# Reading a minibinder interface on a bacterial pterin dehydratase

The target is a putative pterin-4-alpha-carbinolamine dehydratase from bacteria, possibly a single domain of that protein. Its binding site combines the face of a helix, a neighbouring strand and the adjoining loops.

Target sequence: MHQRLNSTEIDQGLKQLHNWTLDAHNASIHNEWEFDSFKSAMRFFLKIGELAEKLDHHPELLSNFRHIKIRLMTHDAYGLTCKDFELAIEIDQLIKQEFSAHLS

Starting binder, 77 residues: MPRRFRLPFDDEGFEEYIRRLQIVMRPDSPAVIRYRPDGVVVLPDGTSWREELEFLDDFVEEFLERYREARRRRRAR

The structures and the changes in binding described here all come from computation, with nothing measured at the bench.

In the starting model, the binder's first strand forms backbone hydrogen bonds with target Leu61 and Ser63. Its second helix lies along the target helix that runs from Phe38 to Glu53, and its first helix touches target Phe38 and Phe65. Each step makes one or more substitutions in the parent, the best design so far, and is judged against it.

## 1. Trp49→Phe

What happens with Trp49→Phe, in the binder's second helix?

The modelled interface improves greatly, and the variant becomes the parent. Tryptophan lies against target Gly49, Ala52, His58 and Pro59; phenylalanine keeps the first three and trades Pro59 for Glu53. Elsewhere, binder Met25, Arg26 and Arg50 gain packing on target Leu61, Glu60 and Glu53, respectively, while binder Gln22 and Pro27 lose contacts. Glycine and alanine leave a shallow surface on the target helix, and the smaller ring may fit it more comfortably.

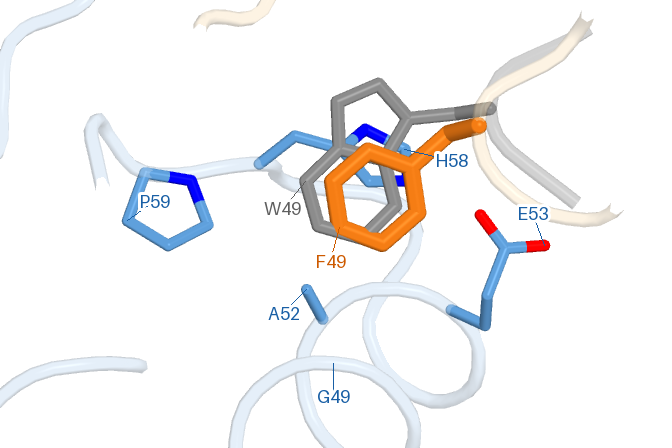
Trp49→Phe beside target Gly49, Ala52, Glu53, His58 and Pro59, with the old side chain gray, the new one orange and target residues blue. Throughout, dashed lines are the polar contacts of just the one model drawn; the text counts only contacts that most of the models share.

## 2. Met25→Leu

How does Met25→Leu, in the binder's first strand, fare?

The modelled interface deteriorates sharply, so the parent stays. Methionine touches target Phe45 and Leu61 and shares a backbone hydrogen bond with Leu61, whereas the variant has no reliable placement on the target. Leucine is also hydrophobic, though branched and less flexible. That might matter in this parent, but the contacts do not explain so large a loss.

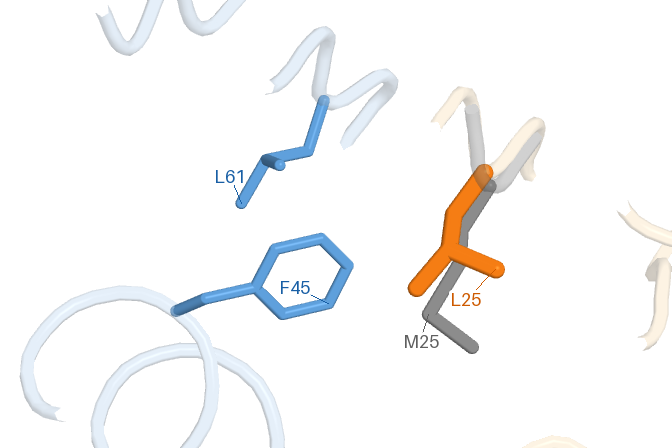
Met25→Leu with target Phe45 and Leu61.

## 3. Val24→Glu/Met25→Leu/Asp28→Gly

What follows from Val24→Glu/Met25→Leu/Asp28→Gly, in that strand and the loop after it?

Again the modelled interface deteriorates severely, and the variant is dropped. In the parent, Val24 rests on target Leu62, Met25 meets Phe45 and Leu61, and Asp28 just grazes His75. No dependable bound arrangement emerges for the variant. Since Met25→Leu alone does similar harm here, the result says little about the other two substitutions.

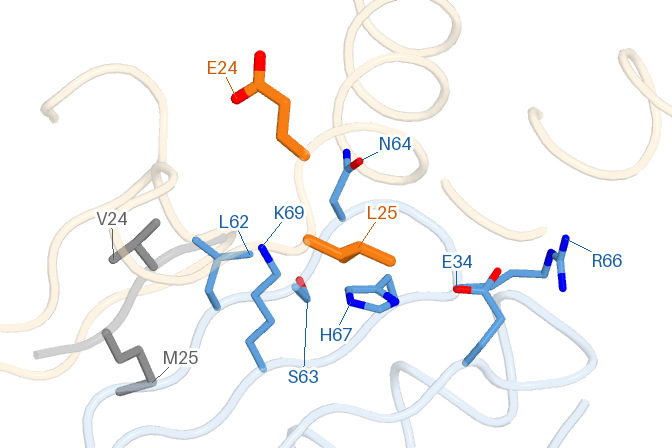
Val24→Glu and Met25→Leu, overlaid on the parent's pose, with target residues including Leu62, Ser63 and Asn64.

## 4. Phe49→Ser

What does Phe49→Ser do in the second helix?

It makes the modelled interface deteriorate greatly, and phenylalanine is retained. The ring covers target Gly49, Ala52, Glu53 and His58; with serine, the binder's position becomes uncertain. A small polar side chain probably cannot cover this patch, where the target's own small residues contribute little bulk.

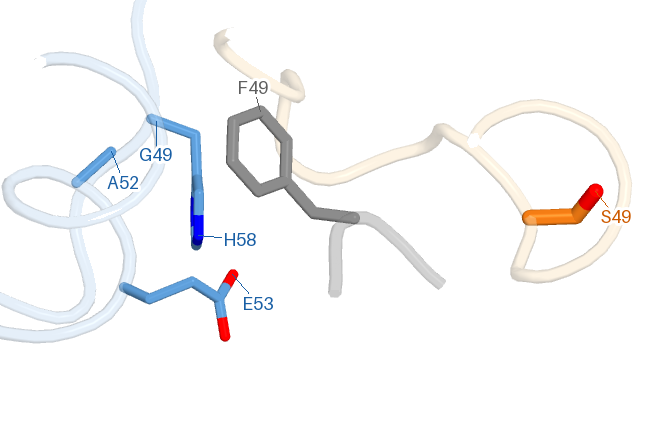
Phe49→Ser, overlaid on the parent's pose, with target Gly49, Ala52, Glu53 and His58.

## 5. Arg26→Asn

How does the design respond to Arg26→Asn, just past the first strand?

A steep deterioration of the modelled interface leaves the parent in place. Arginine both packs against target Glu60 and forms a salt bridge with it, while the asparagine variant cannot be placed with confidence. Asparagine is shorter and neutral, so lost reach, lost charge or both could be responsible.

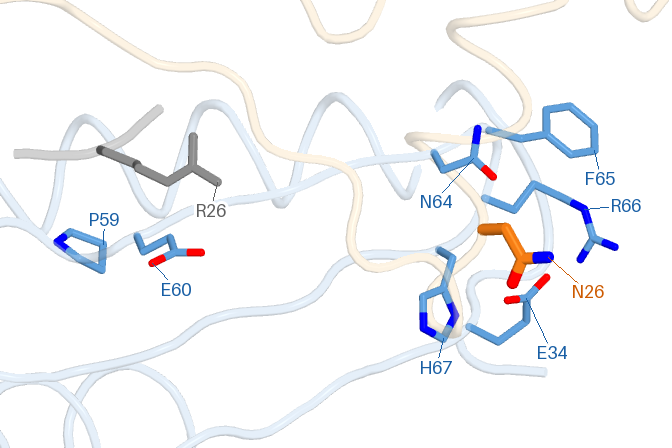
Arg26→Asn, overlaid on the parent's pose, with target residues including Pro59 and Glu60.

## 6. Val24→Tyr/Arg26→Asn/Pro27→Trp

What comes of Val24→Tyr/Arg26→Asn/Pro27→Trp, across the same strand and loop?

The modelled interface deteriorates markedly, and nothing is kept. The parent has Val24 on target Leu62, Arg26 paired with Glu60, and Pro27 brushing His58, Pro59 and Glu60. The variant yields no trustworthy complex. Two large rings might crowd this edge, but Arg26→Asn is damaging by itself, so their effects remain unknown.

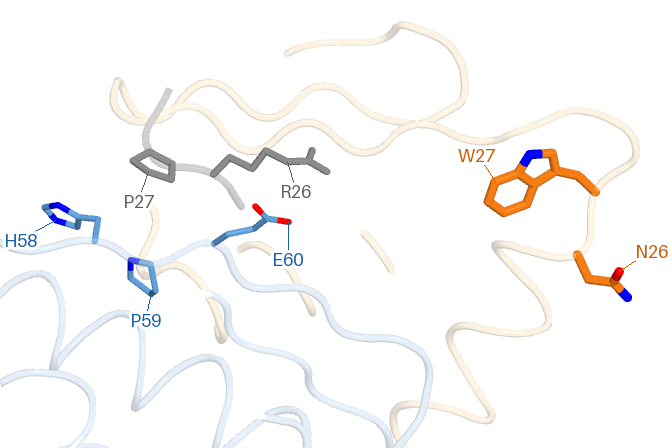
Arg26→Asn and Pro27→Trp, overlaid on the parent's pose, with target His58, Pro59 and Glu60.

## 7. Asp57→Arg

What is the effect of Asp57→Arg, a charge reversal in the second helix?

The modelled interface improves, giving a new parent. Both side chains touch target Leu46, but arginine adds a salt bridge to target Glu50. Its long stem and positive tip plausibly suit a spot where a hydrophobic residue adjoins an acidic one. Binder Arg68 also no longer sits near the like-charged target Lys39, although binder Leu21 loses a backbone hydrogen bond to target Asn64.

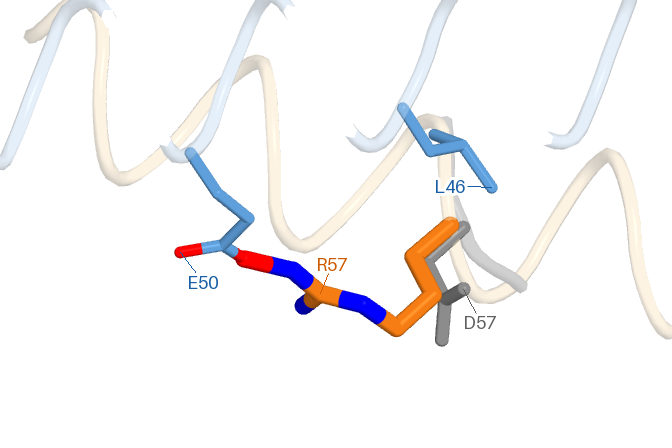
Asp57→Arg with target Leu46 and Glu50.

## 8. Leu56→Gln

How does Leu56→Gln, one position earlier in that helix, turn out?

The modelled interface deteriorates heavily, and the substitution is discarded. Leucine sits against target Phe45, whereas the glutamine variant lacks a credible bound position. The two are similar in size, which suggests that a polar amide is a poor replacement for hydrocarbon beside this aromatic ring.

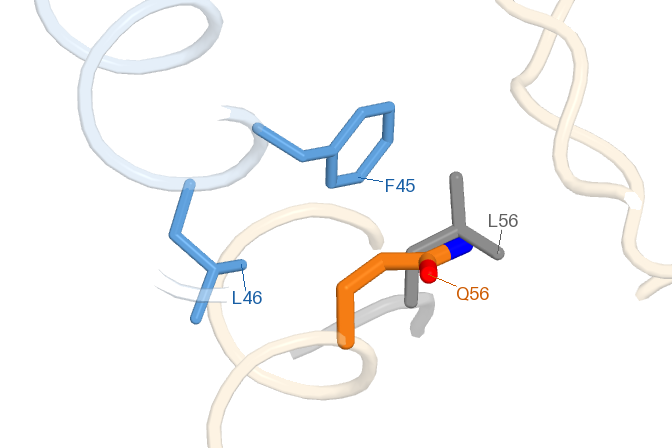
Leu56→Gln with target Phe45 and Leu46.

## 9. Met25→Leu/Phe63→Val/Tyr67→Leu

What happens with Met25→Leu/Phe63→Val/Tyr67→Leu, spanning strand and helix?

Together they improve the modelled interface, and all three enter the parent. Leu25 preserves methionine's packing on target Phe45 and Leu61 and the backbone bond to Leu61. Val63 touches target Phe38 as phenylalanine does, and Leu67 grazes Phe38 where tyrosine has no steady contact. Binder Arg26 loses its salt bridge to target Glu60, so that bridge is not indispensable.

These contacts do not explain the gain, and no single substitution can take credit. Leucine at position 25, harmful in step 2, is accommodated here, perhaps because of the smaller helix residues or the Arg57 now present.

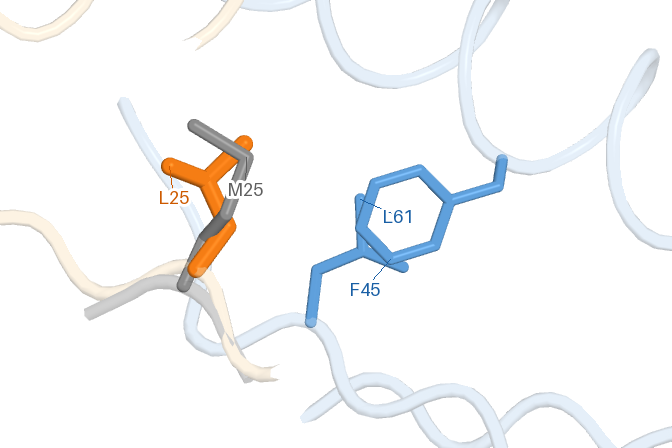
Met25→Leu with target Phe45 and Leu61.

## 10. Val24→Leu/Phe49→Met/Leu53→Lys

Where does Val24→Leu/Phe49→Met/Leu53→Lys take the design?

The modelled interface deteriorates drastically, so the parent stands. Val24 ordinarily meets target Leu62, Phe49 covers the patch around target Gly49 and Ala52, and Leu53 lies on target Gly49 and Glu50. The variant's placement is unresolved. Removing a flat ring and adding a charge over the same glycine could spoil the packing, but the three effects cannot be separated.

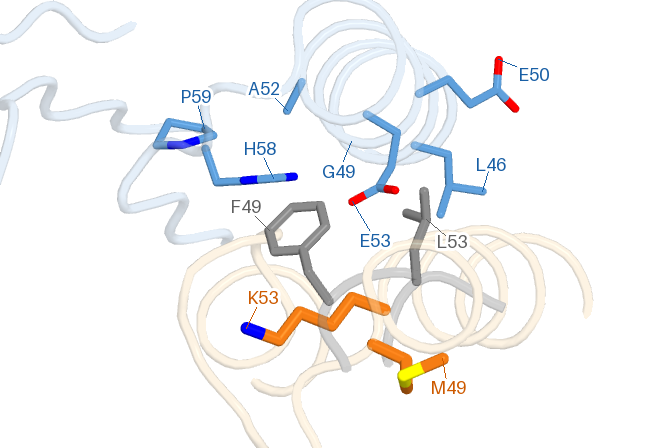
Phe49→Met and Leu53→Lys, overlaid on the parent's pose, with target residues including Gly49, Glu50, Ala52 and His58.

## 11. Ser29→Arg

What does Ser29→Arg, in the loop after the first strand, bring?

The modelled interface is essentially unchanged, and serine stays. Neither residue makes a lasting contact with the target, so the added charge apparently finds no partner.

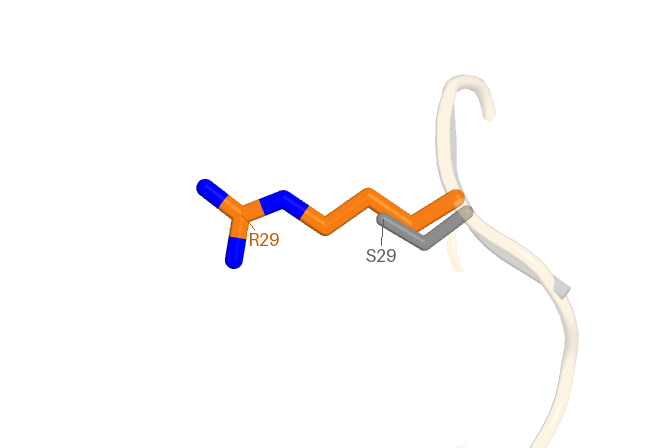
Ser29→Arg, with no target residue near enough to draw.

## 12. Gln22→Ser/Val24→Glu/Leu56→Ile

How does Gln22→Ser/Val24→Glu/Leu56→Ile, again in both strand and helix, fare?

The modelled interface improves, and this variant takes over as parent. Each position keeps its target partner: Ser22 touches Asn64, Glu24 touches Leu62, and Ile56 touches Phe45. Elsewhere, binder Ile23 gains a hydrogen bond involving the backbone with target Ser63, binder Arg26 recovers its salt bridge to Glu60, and binder Phe49 reaches Pro59.

Isoleucine keeps position 56 hydrophobic, unlike the glutamine of step 8, and glutamate's methylene groups may stand in for valine. The gain could reflect a subtle resettling, but it belongs to the trio as a whole.

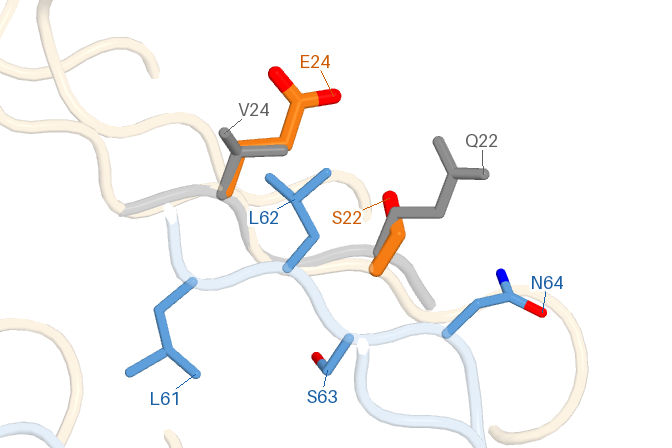
Gln22→Ser and Val24→Glu with target Leu61, Leu62, Ser63 and Asn64.

## 13. Leu53→Phe

What results from Leu53→Phe in the second helix?

The modelled interface deteriorates greatly, and leucine is kept. Leucine lies on target Gly49 and Glu50; phenylalanine touches Gly49 and Phe45, with the binder in a different pose. The larger, rigid ring probably does not fit the original space between the helices, so its new contact comes at the expense of the wider arrangement.

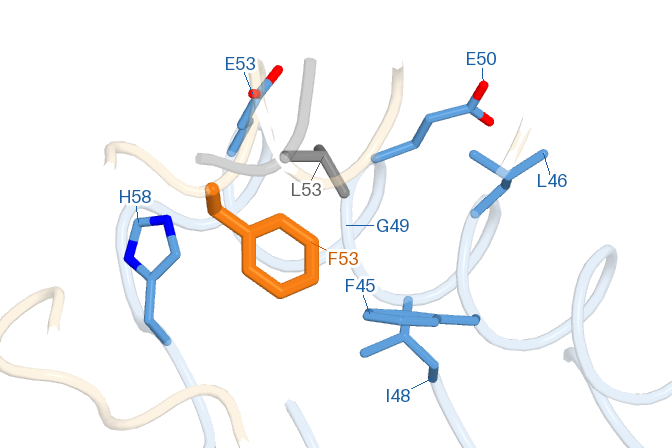
Leu53→Phe with target residues including Phe45, Gly49 and Glu50.

## 14. Ile18→Leu

What difference does Ile18→Leu make in the first helix?

The modelled interface holds about level, and the parent is retained. Either isomer nestles against target Phe38 and Phe65, suggesting that the branching matters little here. Binder Arg19 and Leu21 gain backbone hydrogen bonds to target Asn64, while binder Val60 loses contact with target Leu46, for no clear net benefit.

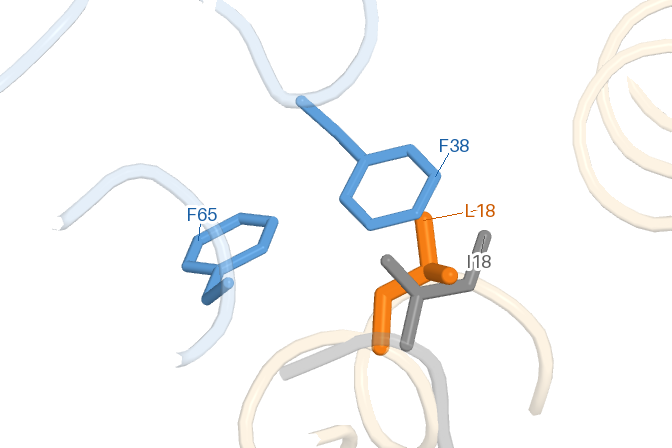
Ile18→Leu with target Phe38 and Phe65.

## 15. Arg66→Leu

How does the design respond to Arg66→Leu, further along the second helix?

There is no appreciable change in the modelled interface, so arginine remains. Neither side chain steadily touches the target, and the extra hydrophobic surface presumably has nothing on the target to cover.

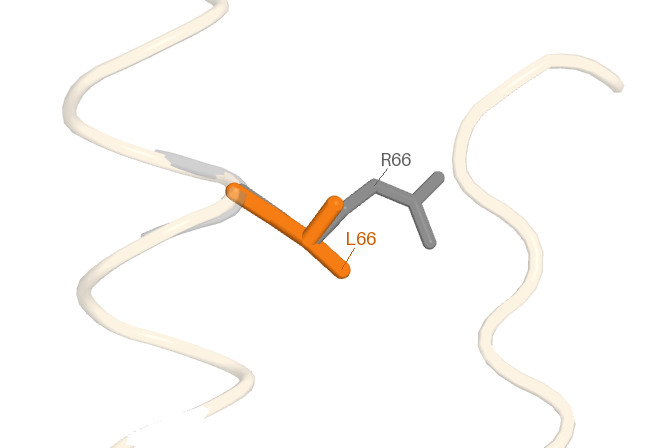
Arg66→Leu, with no target residue within drawing range.

## 16. Arg3→Val

What follows from Arg3→Val, near the binder's amino terminus?

The modelled interface stays much as it is, and the substitution is not adopted. This loop position makes no consistent target contact with either residue, which probably explains why removing its charge matters so little.

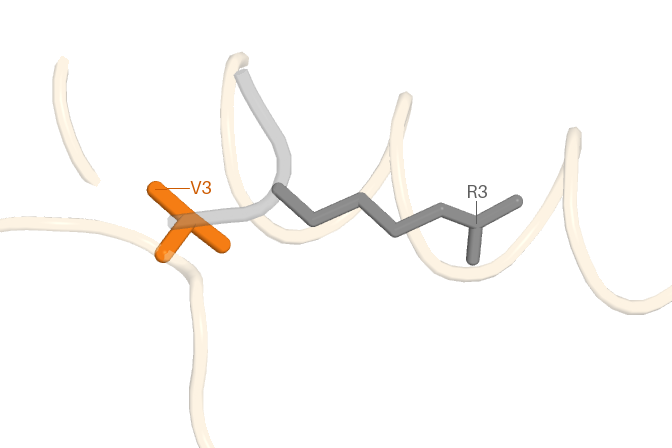
Arg3→Val, with the parent overlaid on the variant's pose and no target residue close enough to show.

## 17. Phe55→Tyr

What is the effect of Phe55→Tyr in the second helix?

The modelled interface is about the same, and phenylalanine stays. Although binder positions 53, 56 and 57 all meet the target, neither ring at 55 does so steadily. The added hydroxyl appears to have no target partner.

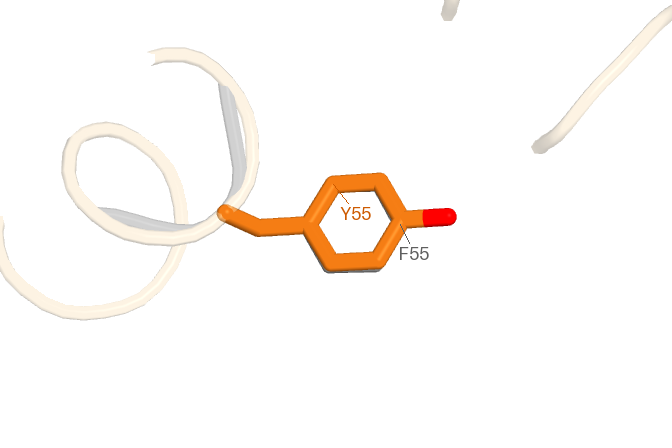
Phe55→Tyr, with no target residue nearby to draw.

## The resulting design

The best design is the one made in step 12. It carries Gln22→Ser/Val24→Glu/Met25→Leu/Trp49→Phe/Leu56→Ile/Asp57→Arg/Phe63→Val/Tyr67→Leu. Its modelled interface is confidently predicted and greatly improved over the start.

Final binder: MPRRFRLPFDDEGFEEYIRRLSIELRPDSPAVIRYRPDGVVVLPDGTSFREELEFIRDFVEEVLERLREARRRRRAR

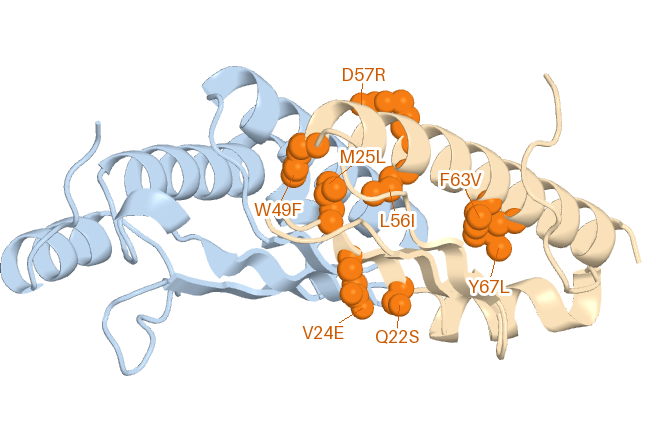
The final complex, with the target pale blue, the binder pale orange and side chains that differ from the start as orange spheres.

## What this target wants from a binder

The predictions favor a strand paired with target Leu61 and Ser63, beside a helix that covers the target's largely hydrophobic helical face. Binder Ile23, Leu25 and Ile56 gather around target Phe45. Binder Ile18, Leu21, Val63 and Leu64 surround target Phe38, and binder Val60 covers target Met42 and Leu46. Position 56 appears to need a hydrophobic side chain, while the success of leucine at 25 depends on the rest of the binder.

Over target Gly49 and Ala52, the models prefer phenylalanine at binder position 49 to tryptophan or serine, with leucine at 53. At the acidic margins, they favor arginine at binder positions 26 and 57, facing target Glu60 and Glu50.

The predictions argue against a small polar residue at binder position 49, phenylalanine at 53, glutamine at 56 and asparagine at 26. The substitutions tried at binder positions 3, 29, 55 and 66, which lack steady target contacts, bring no predicted benefit.